# Side-chain edits to a minibinder against a bacterial cyclase

The site on this bacterial cyclase posed a mixed chemical problem. A helical stretch from R72 to M84, a proline-containing loop and a strand from E94 to L97 offered nonpolar surface interrupted by charged side chains and accessible backbone. A binder had to cover the nonpolar parts without stranding the polar groups among them.

Target sequence: MTPPLRHGAGGSVVRLMMRHPVADYDAWRRADDALDSERRRMGALSHAVYQSLDDPQDITVEIGFATAHAARAFAGSPHLRERMAAAGVAGPPEIWLVTER

Starting 67-residue binder: MKTEAEIELDEAMDLVYEQFKPDLSSPRGRRFYDELYEELRRRAPEGLSFSEKLSIAWEYYFEFKRQ

Predicted complex (target, then binder):
């Protein structure tokens, strides 16, 4: 019996990665959680938050999209700027796009 | 007649304007926009990606917003 040939989705999910400091994690996380419906409306398929083990204020956010176009549109949106300000992001985000291999 | 590099820079600055909505009538908004323009123009020969341009724009936004 050969092992099952299971391939994930034919196209790779594109992930927008954003790393930035936050001054107050709990306040930032409440604001970030409250934005979930808007992210989904803008095409987000997934959302994950990672906190540095070395620095609890150093946060990385991962947002999955079906296409690079959708990820770029989200990353360059005035809505993202407004959300970053409202959530209390304490410094400029580092931003990059990746695909799962 | 604009070169291709000048057209690409203008397009990048249009995206910056749409995302950040700087107040170009204020000194802070003008400094943000003008200094970012010059930085992207200086770096154009490096061949910056979309993500790199956006990260740079955010660095300038935070620098000038905090002043």
């Amino acid at each position: 019996m050969t092992p099952p040939l299971r391939h994930g989705a034919g196209g790779s999910v594109v992930r927008l990665m954003m790393r930035h400091p936050v001054a107050d994690y709990d306040a930032w996380r409440r604001a970030d959680d409250a934005l979930d419906s808007e992210r989904r409306r803008m095409g987000a398929l997934s959302h994950a938050v990672y906190q540095s083990l070395d620095d609890p204020q150093d946060i990385t956010v991962e947002i999955g999209f079906a296409t690079a176009h959708a990820a770029r549109a989200f990353a360059g949106s005035p809505h993202l700027r407004e959300r970053m300000a409202a959530a209390g992001v304490a410094g400029p985000p580092e931003i990059w796009l990746v695909t799962e291999r | 007649m604009k070169t291709e590099a000048e057209i690409e820079l203008d397009e990048a600055m249009d995206l910056v304007y749409e995302q950040f909505k700087p107040d170009l009538s204020s000194p802070r908004g003008r400094r943000f926009y003008d200094e970012l323009y010059e930085e992207l123009r200086r770096r154009a020969p490096e061949g910056l990606s979309f993500s790199e341009k956006l990260s740079i724009a955010w660095e300038y936004y935070f620098e000038f917003k905090r002043q």

All structures and binding changes here were computed, and none was confirmed by measurement.

The starting binder used its first helix, through Q19 and F20, to meet the target between A75 and R81. Its third helix laid F50, S51, L54, S55, W58, E59, Y61 and F62 across the target's helix, loop and strand. Each variant was compared with its parent, the best design up to that point.

## S51A

According to the model, S51A likely enhanced binding. In the binder's third helix, serine had rested against the target's I95 and W96, whereas alanine met only I95. Serine had made no hydrogen bond to the target, so the gain may have come from removing an unpaired hydroxyl beside nonpolar surface, or from alanine's preference for helices. This variant became the parent.

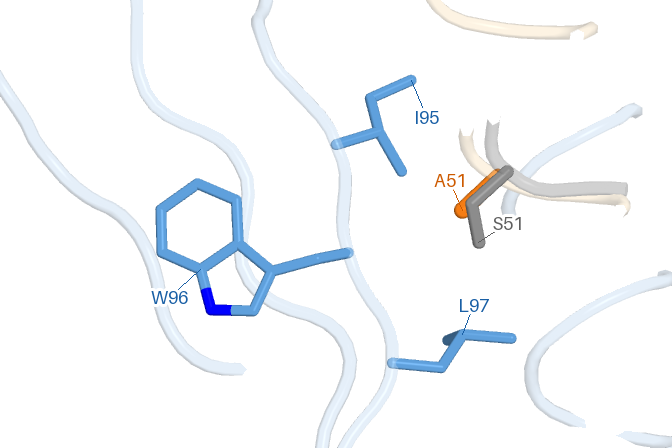
S51A beside the target's I95, W96 and L97, with the old side chain gray, the new one orange and target residues blue. These views use one predicted model apiece and draw its polar contacts as dashes; the description keeps to bonds found in a majority of the models.

## S55N and E63A

With S55N and E63A together, binding was expected to increase over the parent. Asparagine kept the serine's hydrogen bond to the backbone of the target's I95 and added packing against E94 and I95. Position 63, further along the third helix, made no lasting contact in either form.

Elsewhere, binder F50 gained the target's A75 and L97, and L54 gained G76, while A51 eased away from I95. Both edits were carried forward, though this variant could not divide the credit between them.

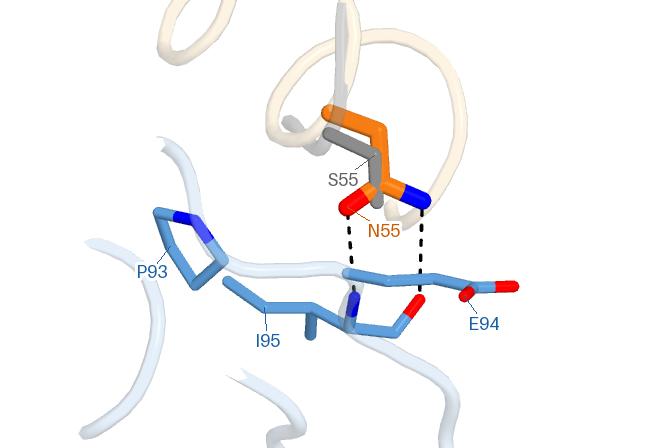
S55N with the target's P93, E94 and I95.

## N55T and F62H

The binder with N55T and F62H was a far weaker predicted hit than the parent, and could not be placed reliably on the target. Threonine put a short, branched side chain where asparagine had bonded to the target's strand. Histidine put a polar ring where phenylalanine had covered the target's G91 and P92. Either could have been responsible, and the parent stayed.

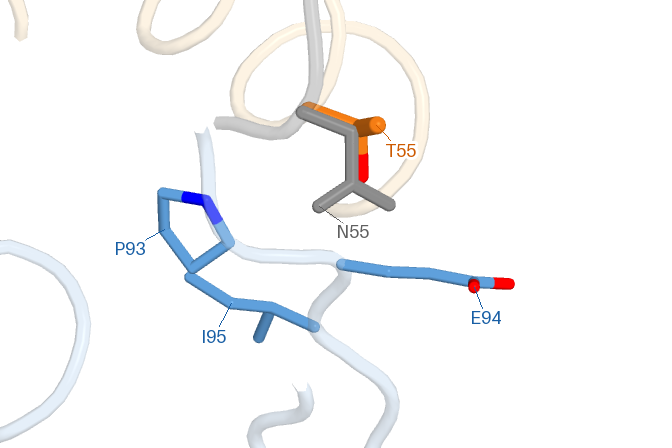
N55T overlaid on the parent's pose, with the target's P93, E94 and I95.

## F62W

The model indicated that F62W likely diminished binding. Near the end of the third helix, the larger ring extended the contact with the target's G91 and P92 to V89 and A90. However, binder Q19 lost its packing against S77, and L54 lost G76. Wider coverage of the loop may have come at the expense of the fit elsewhere. Phenylalanine was retained.

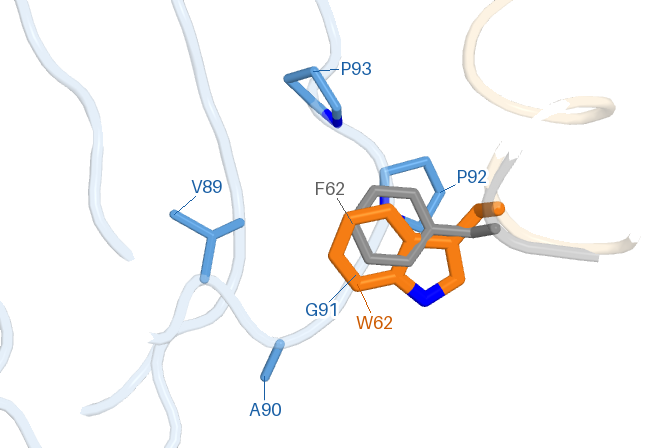
F62W against the target's loop from V89 to P93.

## L54F

For L54F, binding was expected to fall below the parent's. Leucine had sat between the target's helix and strand, touching A75, G76 and I95. Phenylalanine gave up G76 and reached L80 and P93.

Binder F50 and A51 gained contact with the target's I95, but F20 lost R81, F50 lost L97, and N55 no longer packed against I95. The ring probably disturbed the seating of its neighbors, and the edit was dropped.

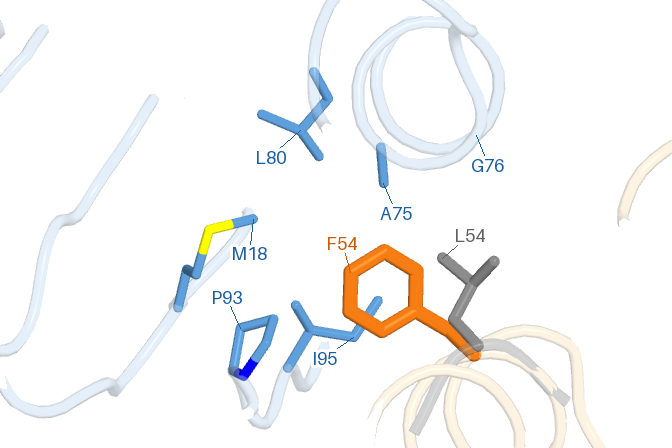
L54F among the target's M18, A75, G76, L80, P93 and I95.

## N55F

N55F gave a much weaker predicted hit, with no dependable bound arrangement. Phenylalanine could not supply the side-chain hydrogen bond that both serine and asparagine had made to the backbone of the target's I95. A bulky ring covering that unpaired backbone was a plausible cause. Asparagine remained.

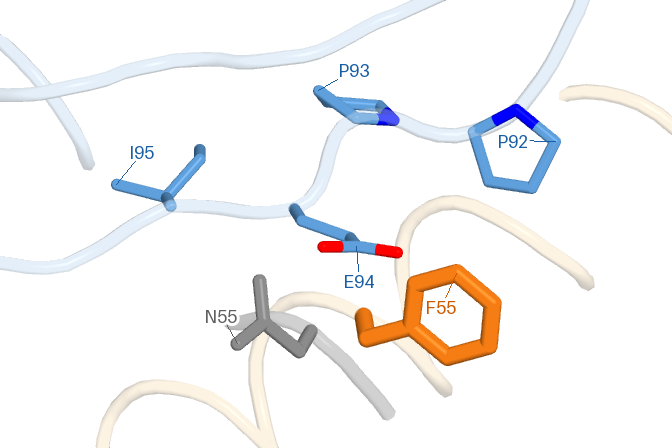
N55F with the target's P92, P93, E94 and I95.

## L15Q and Q19L

By the model's account, L15Q with Q19L likely reduced binding. Both lay in the binder's first helix. L15 had grazed the target's G76, and glutamine held no contact here.

Q19 had hydrogen-bonded to the backbone of the target's A75 and S77. Leucine lost those bonds and the packing against S77, keeping the G76 contact and the bond from its own backbone to R81. Binder L54 also lost G76. The missing bonds were a likely cost, although the edits were not separated here. The pair was not kept.

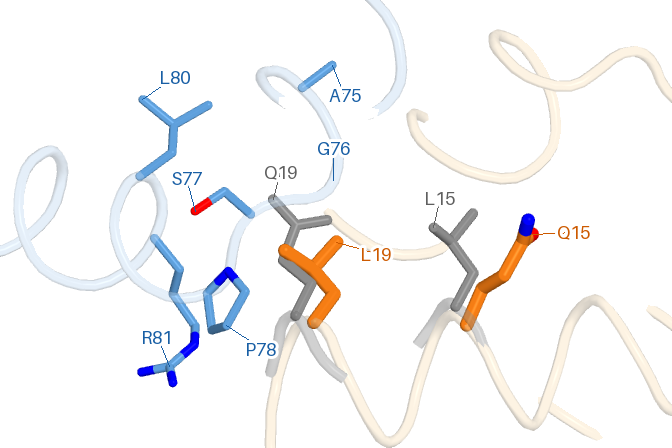
L15Q and Q19L near the target's A75, G76, S77, P78, L80 and R81.

## A63E

Once A63E restored the original glutamate, binding was expected to decrease. Neither residue held a contact with the target, so the contacts did not explain the result. An effect on the binder's helix or charge was possible. Alanine stayed, and the comparison suggested that E63A had contributed to the earlier paired gain.

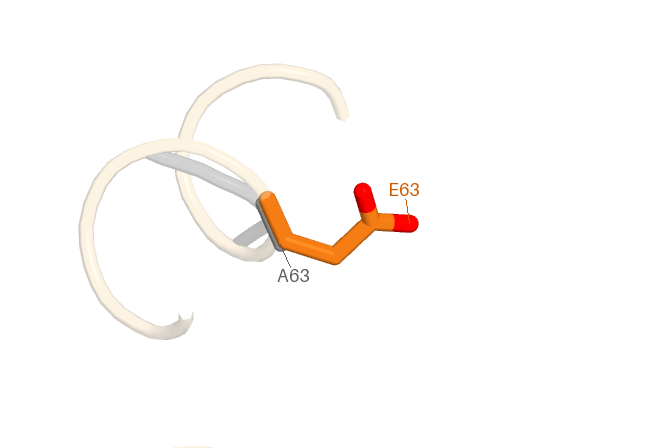
A63E, with no target residue near enough to be drawn.

## L15Q

The binder with L15Q alone was a stronger predicted hit than the parent. Where leucine had only brushed the target's G76, glutamine hydrogen-bonded to its backbone. Binder W58 also gained the target's L80, while L54 lost G76.

Glycine leaves its backbone accessible, which probably suited an amide better than a hydrocarbon. The result also pointed to Q19L as the liability in the earlier pair. This variant became the parent, carrying L15Q, S51A, S55N and E63A.

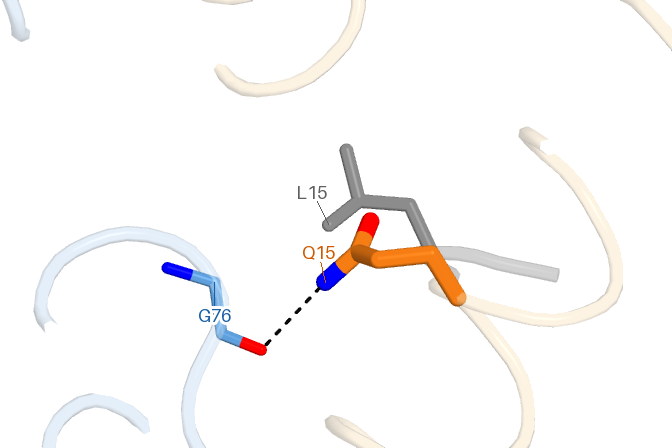
L15Q beside the target's G76.

## L54K

The model suggested that L54K sharply diminished binding, and it found no convincing placement for the binder. Leucine had nestled against the target's A75 and I95, where lysine would have buried a charge among nonpolar groups. Together with L54F, this implied that both size and polarity mattered here. Leucine was kept.

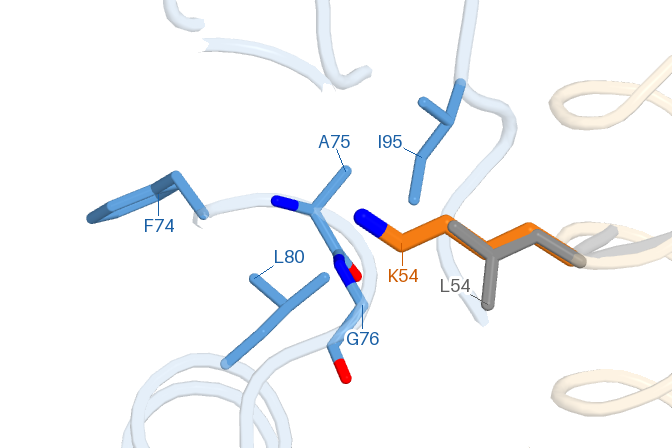
L54K overlaid on the parent's pose, with the target's F74, A75, G76, L80 and I95.

## D14E and F62W

With D14E and F62W combined, binding was expected to drop relative to the parent. Position 14, in the first helix, did not engage the target with either acid. In this parent F62 touched the target's M84, V89, G91 and P92. Tryptophan traded M84 for A90, and binder W58 lost L80. These losses along the target's helix might have mattered, but neither edit could be singled out, and neither was adopted.

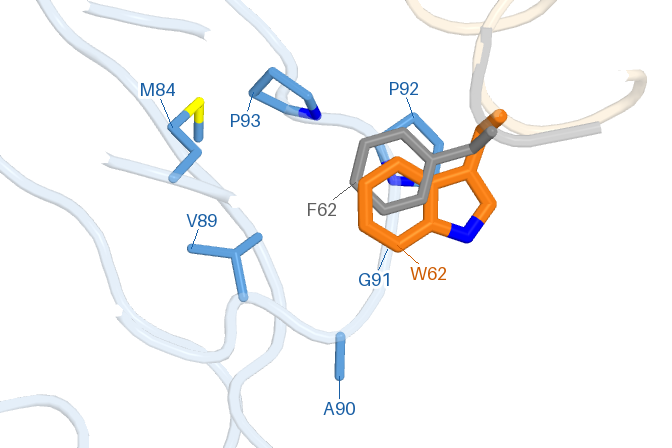
F62W with the target's M84 and the loop from V89 to P93.

## A51K and F62H

A51K with F62H made a far weaker predicted hit, whose position on the target was unresolved. Lysine brought length and charge where alanine had skimmed the target's I95 and W96. Histidine again replaced the nonpolar ring lying over M84 and the loop. Both variants containing F62H had fared badly, but each carried another edit, so histidine remained only a suspect. The parent was unchanged.

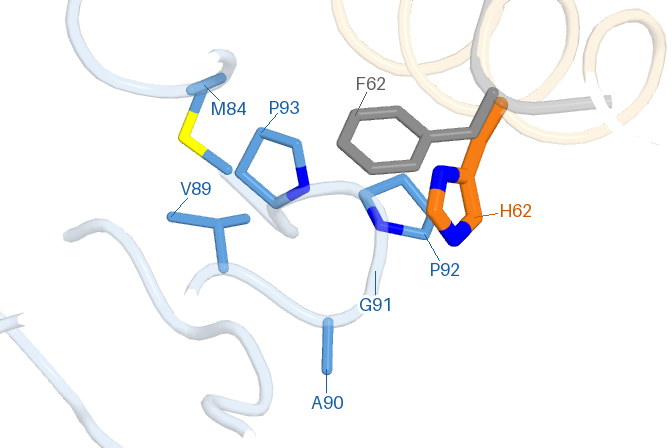
F62H overlaid on the parent's pose, with the target's M84 and V89 to P93.

## K21Q and F50W

From the model, K21Q with F50W likely left binding about the same. In the loop after the binder's first helix, glutamine formed a hydrogen bond to the target's R81, which lysine had scarcely reached. Tryptophan met the same target residues as F50, namely R72, A75 and L97, while binder W58 lost L80. The edits may each have been neutral or may have offset one another. They were not carried forward.

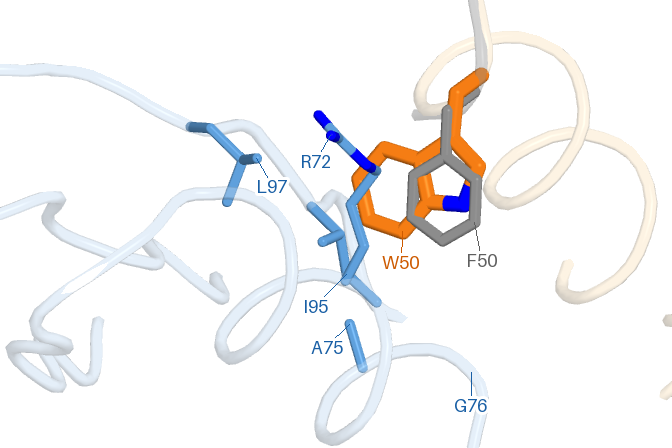
F50W with the target's R72, A75, G76, I95 and L97.

## N55I

After N55I, binding was expected to fall far below the parent's. Isoleucine still touched the target's I95, but lost the hydrogen bond to its backbone and the contact with E94. As with N55F, nonpolar bulk apparently could not substitute for a polar partner to this strand. Asparagine stayed.

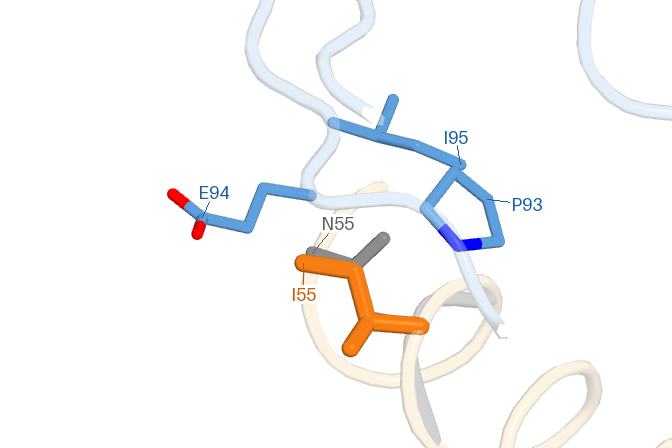
N55I with the target's P93, E94 and I95.

## F62W with Q15 in place

The binder with F62W alone was a predicted hit comparable to the parent. Tryptophan again exchanged the target's M84 for A90 while keeping V89, G91 and P92, this time without losses elsewhere. Its cost therefore seemed to depend on the surrounding design, and D14E may have contributed to the earlier paired decline. With no predicted gain, phenylalanine remained.

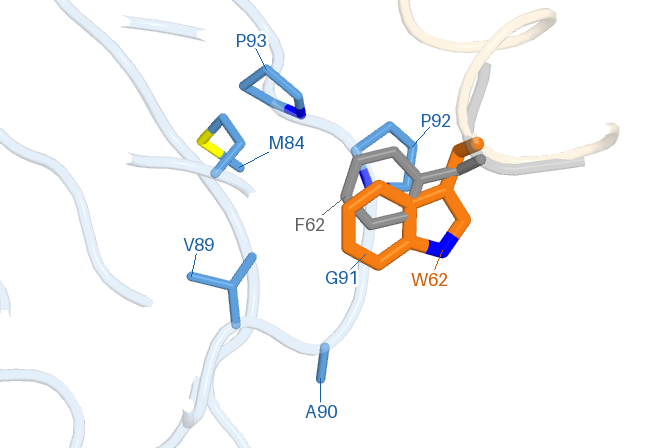
F62W beside the target's M84, V89, A90, G91, P92 and P93.

## K21Q

In the model, K21Q by itself likely had little effect on binding. Glutamine, like lysine, only grazed the target's R81, and the hydrogen bond seen alongside F50W did not recur. Removing a positive charge near arginine might have helped, but this position was probably too peripheral. The edit was not kept.

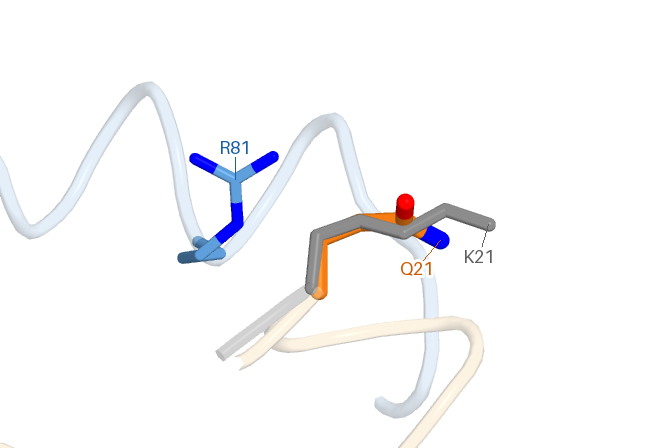
K21Q near the target's R81.

## E18D

With E18D, binding was expected to stay level with the parent. Both acids, in the binder's first helix, made only a glancing contact with the target's P78. Shortening the side chain preserved its charge and apparently gave up nothing important. Glutamate was retained.

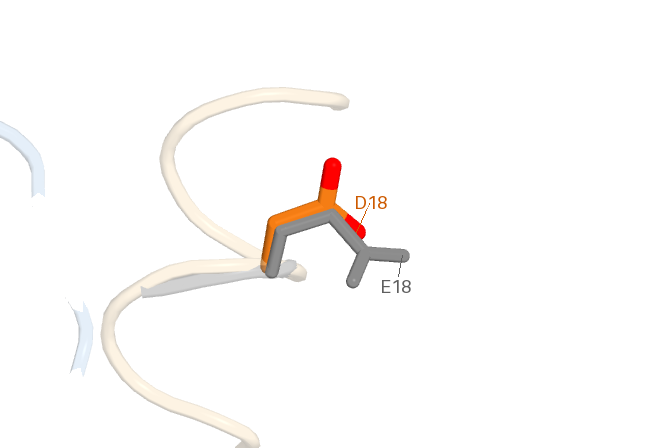
E18D, with no target residue close enough to appear.

## F20D and F62W

The binder with F20D and F62W was a much weaker predicted hit, and no trustworthy complex emerged. F20 had lain against the target's R81, and F62 against M84 and the loop. Because F62W alone had been about neutral in this parent, F20D was the likelier cause. Aspartate might seem a natural partner for arginine, but it removed a ring that covered that side chain and may also have supported the binder's fold. The parent stood.

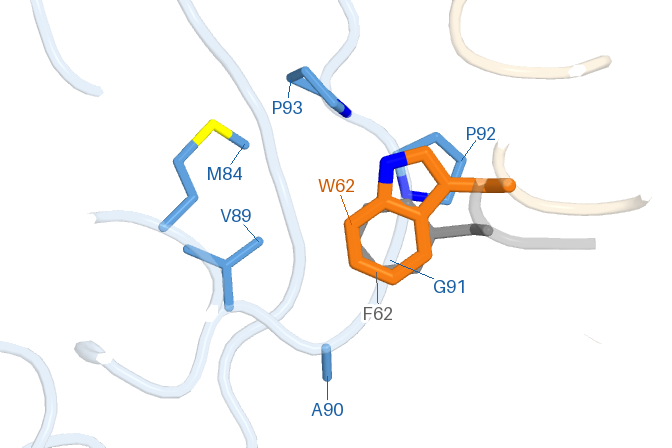
F62W with the target's M84 and loop residues V89 to P93.

## The final design and what the site favored

The best design carried L15Q, S51A, S55N and E63A. It was predicted to bind far better than the start, with a confidently modelled interface.

Final sequence: MKTEAEIELDEAMDQVYEQFKPDLSSPRGRRFYDELYEELRRRAPEGLSFAEKLNIAWEYYFAFKRQ

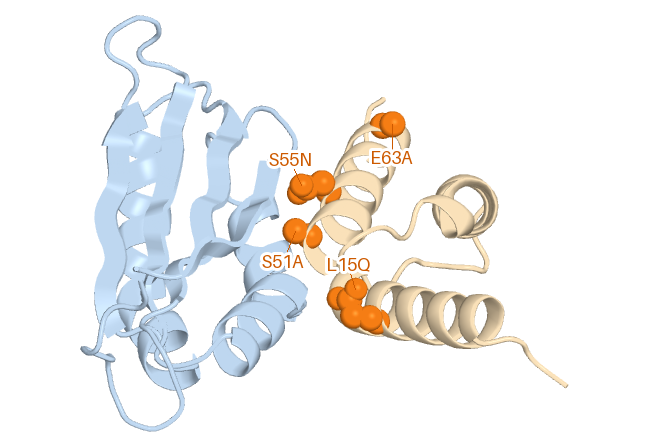
The whole final complex, with the target pale blue, the binder pale orange and side chains that differ from the start as orange spheres.

The predictions favored amide side chains wherever the binder bonded to the target's backbone: Q15 at G76, Q19 at A75 and S77, and N55 at I95. Position 55 had the clearest evidence, since both nonpolar replacements were heavily penalized.

Around those bonds, the predictions favored nonpolar side chains of fitting size. Binder position 54 suited leucine between the target's A75 and I95, rather than a ring or a charge. Alanine was preferred to serine at 51 and, for reasons the contacts did not reveal, to glutamate at 63.

Aromatic binder residues carried the rest of the modelled interface. F50 covered the target's R72, A75 and L97, F20 and Y61 met R81, W58 spanned the helix and P93, and F62 covered M84 and the loop. W58 and Y61 were never varied. Tryptophan offered no predicted advantage at 62, nor at 50 in its one pairing, and the peripheral edits at 18 and 21 changed little.

The predictions argued most strongly against nonpolar bulk at 55 and a charge at 54. Less directly, because the evidence came from paired edits, they also discouraged leucine at 19, aspartate at 20, lysine at 51, threonine at 55 and histidine at 62.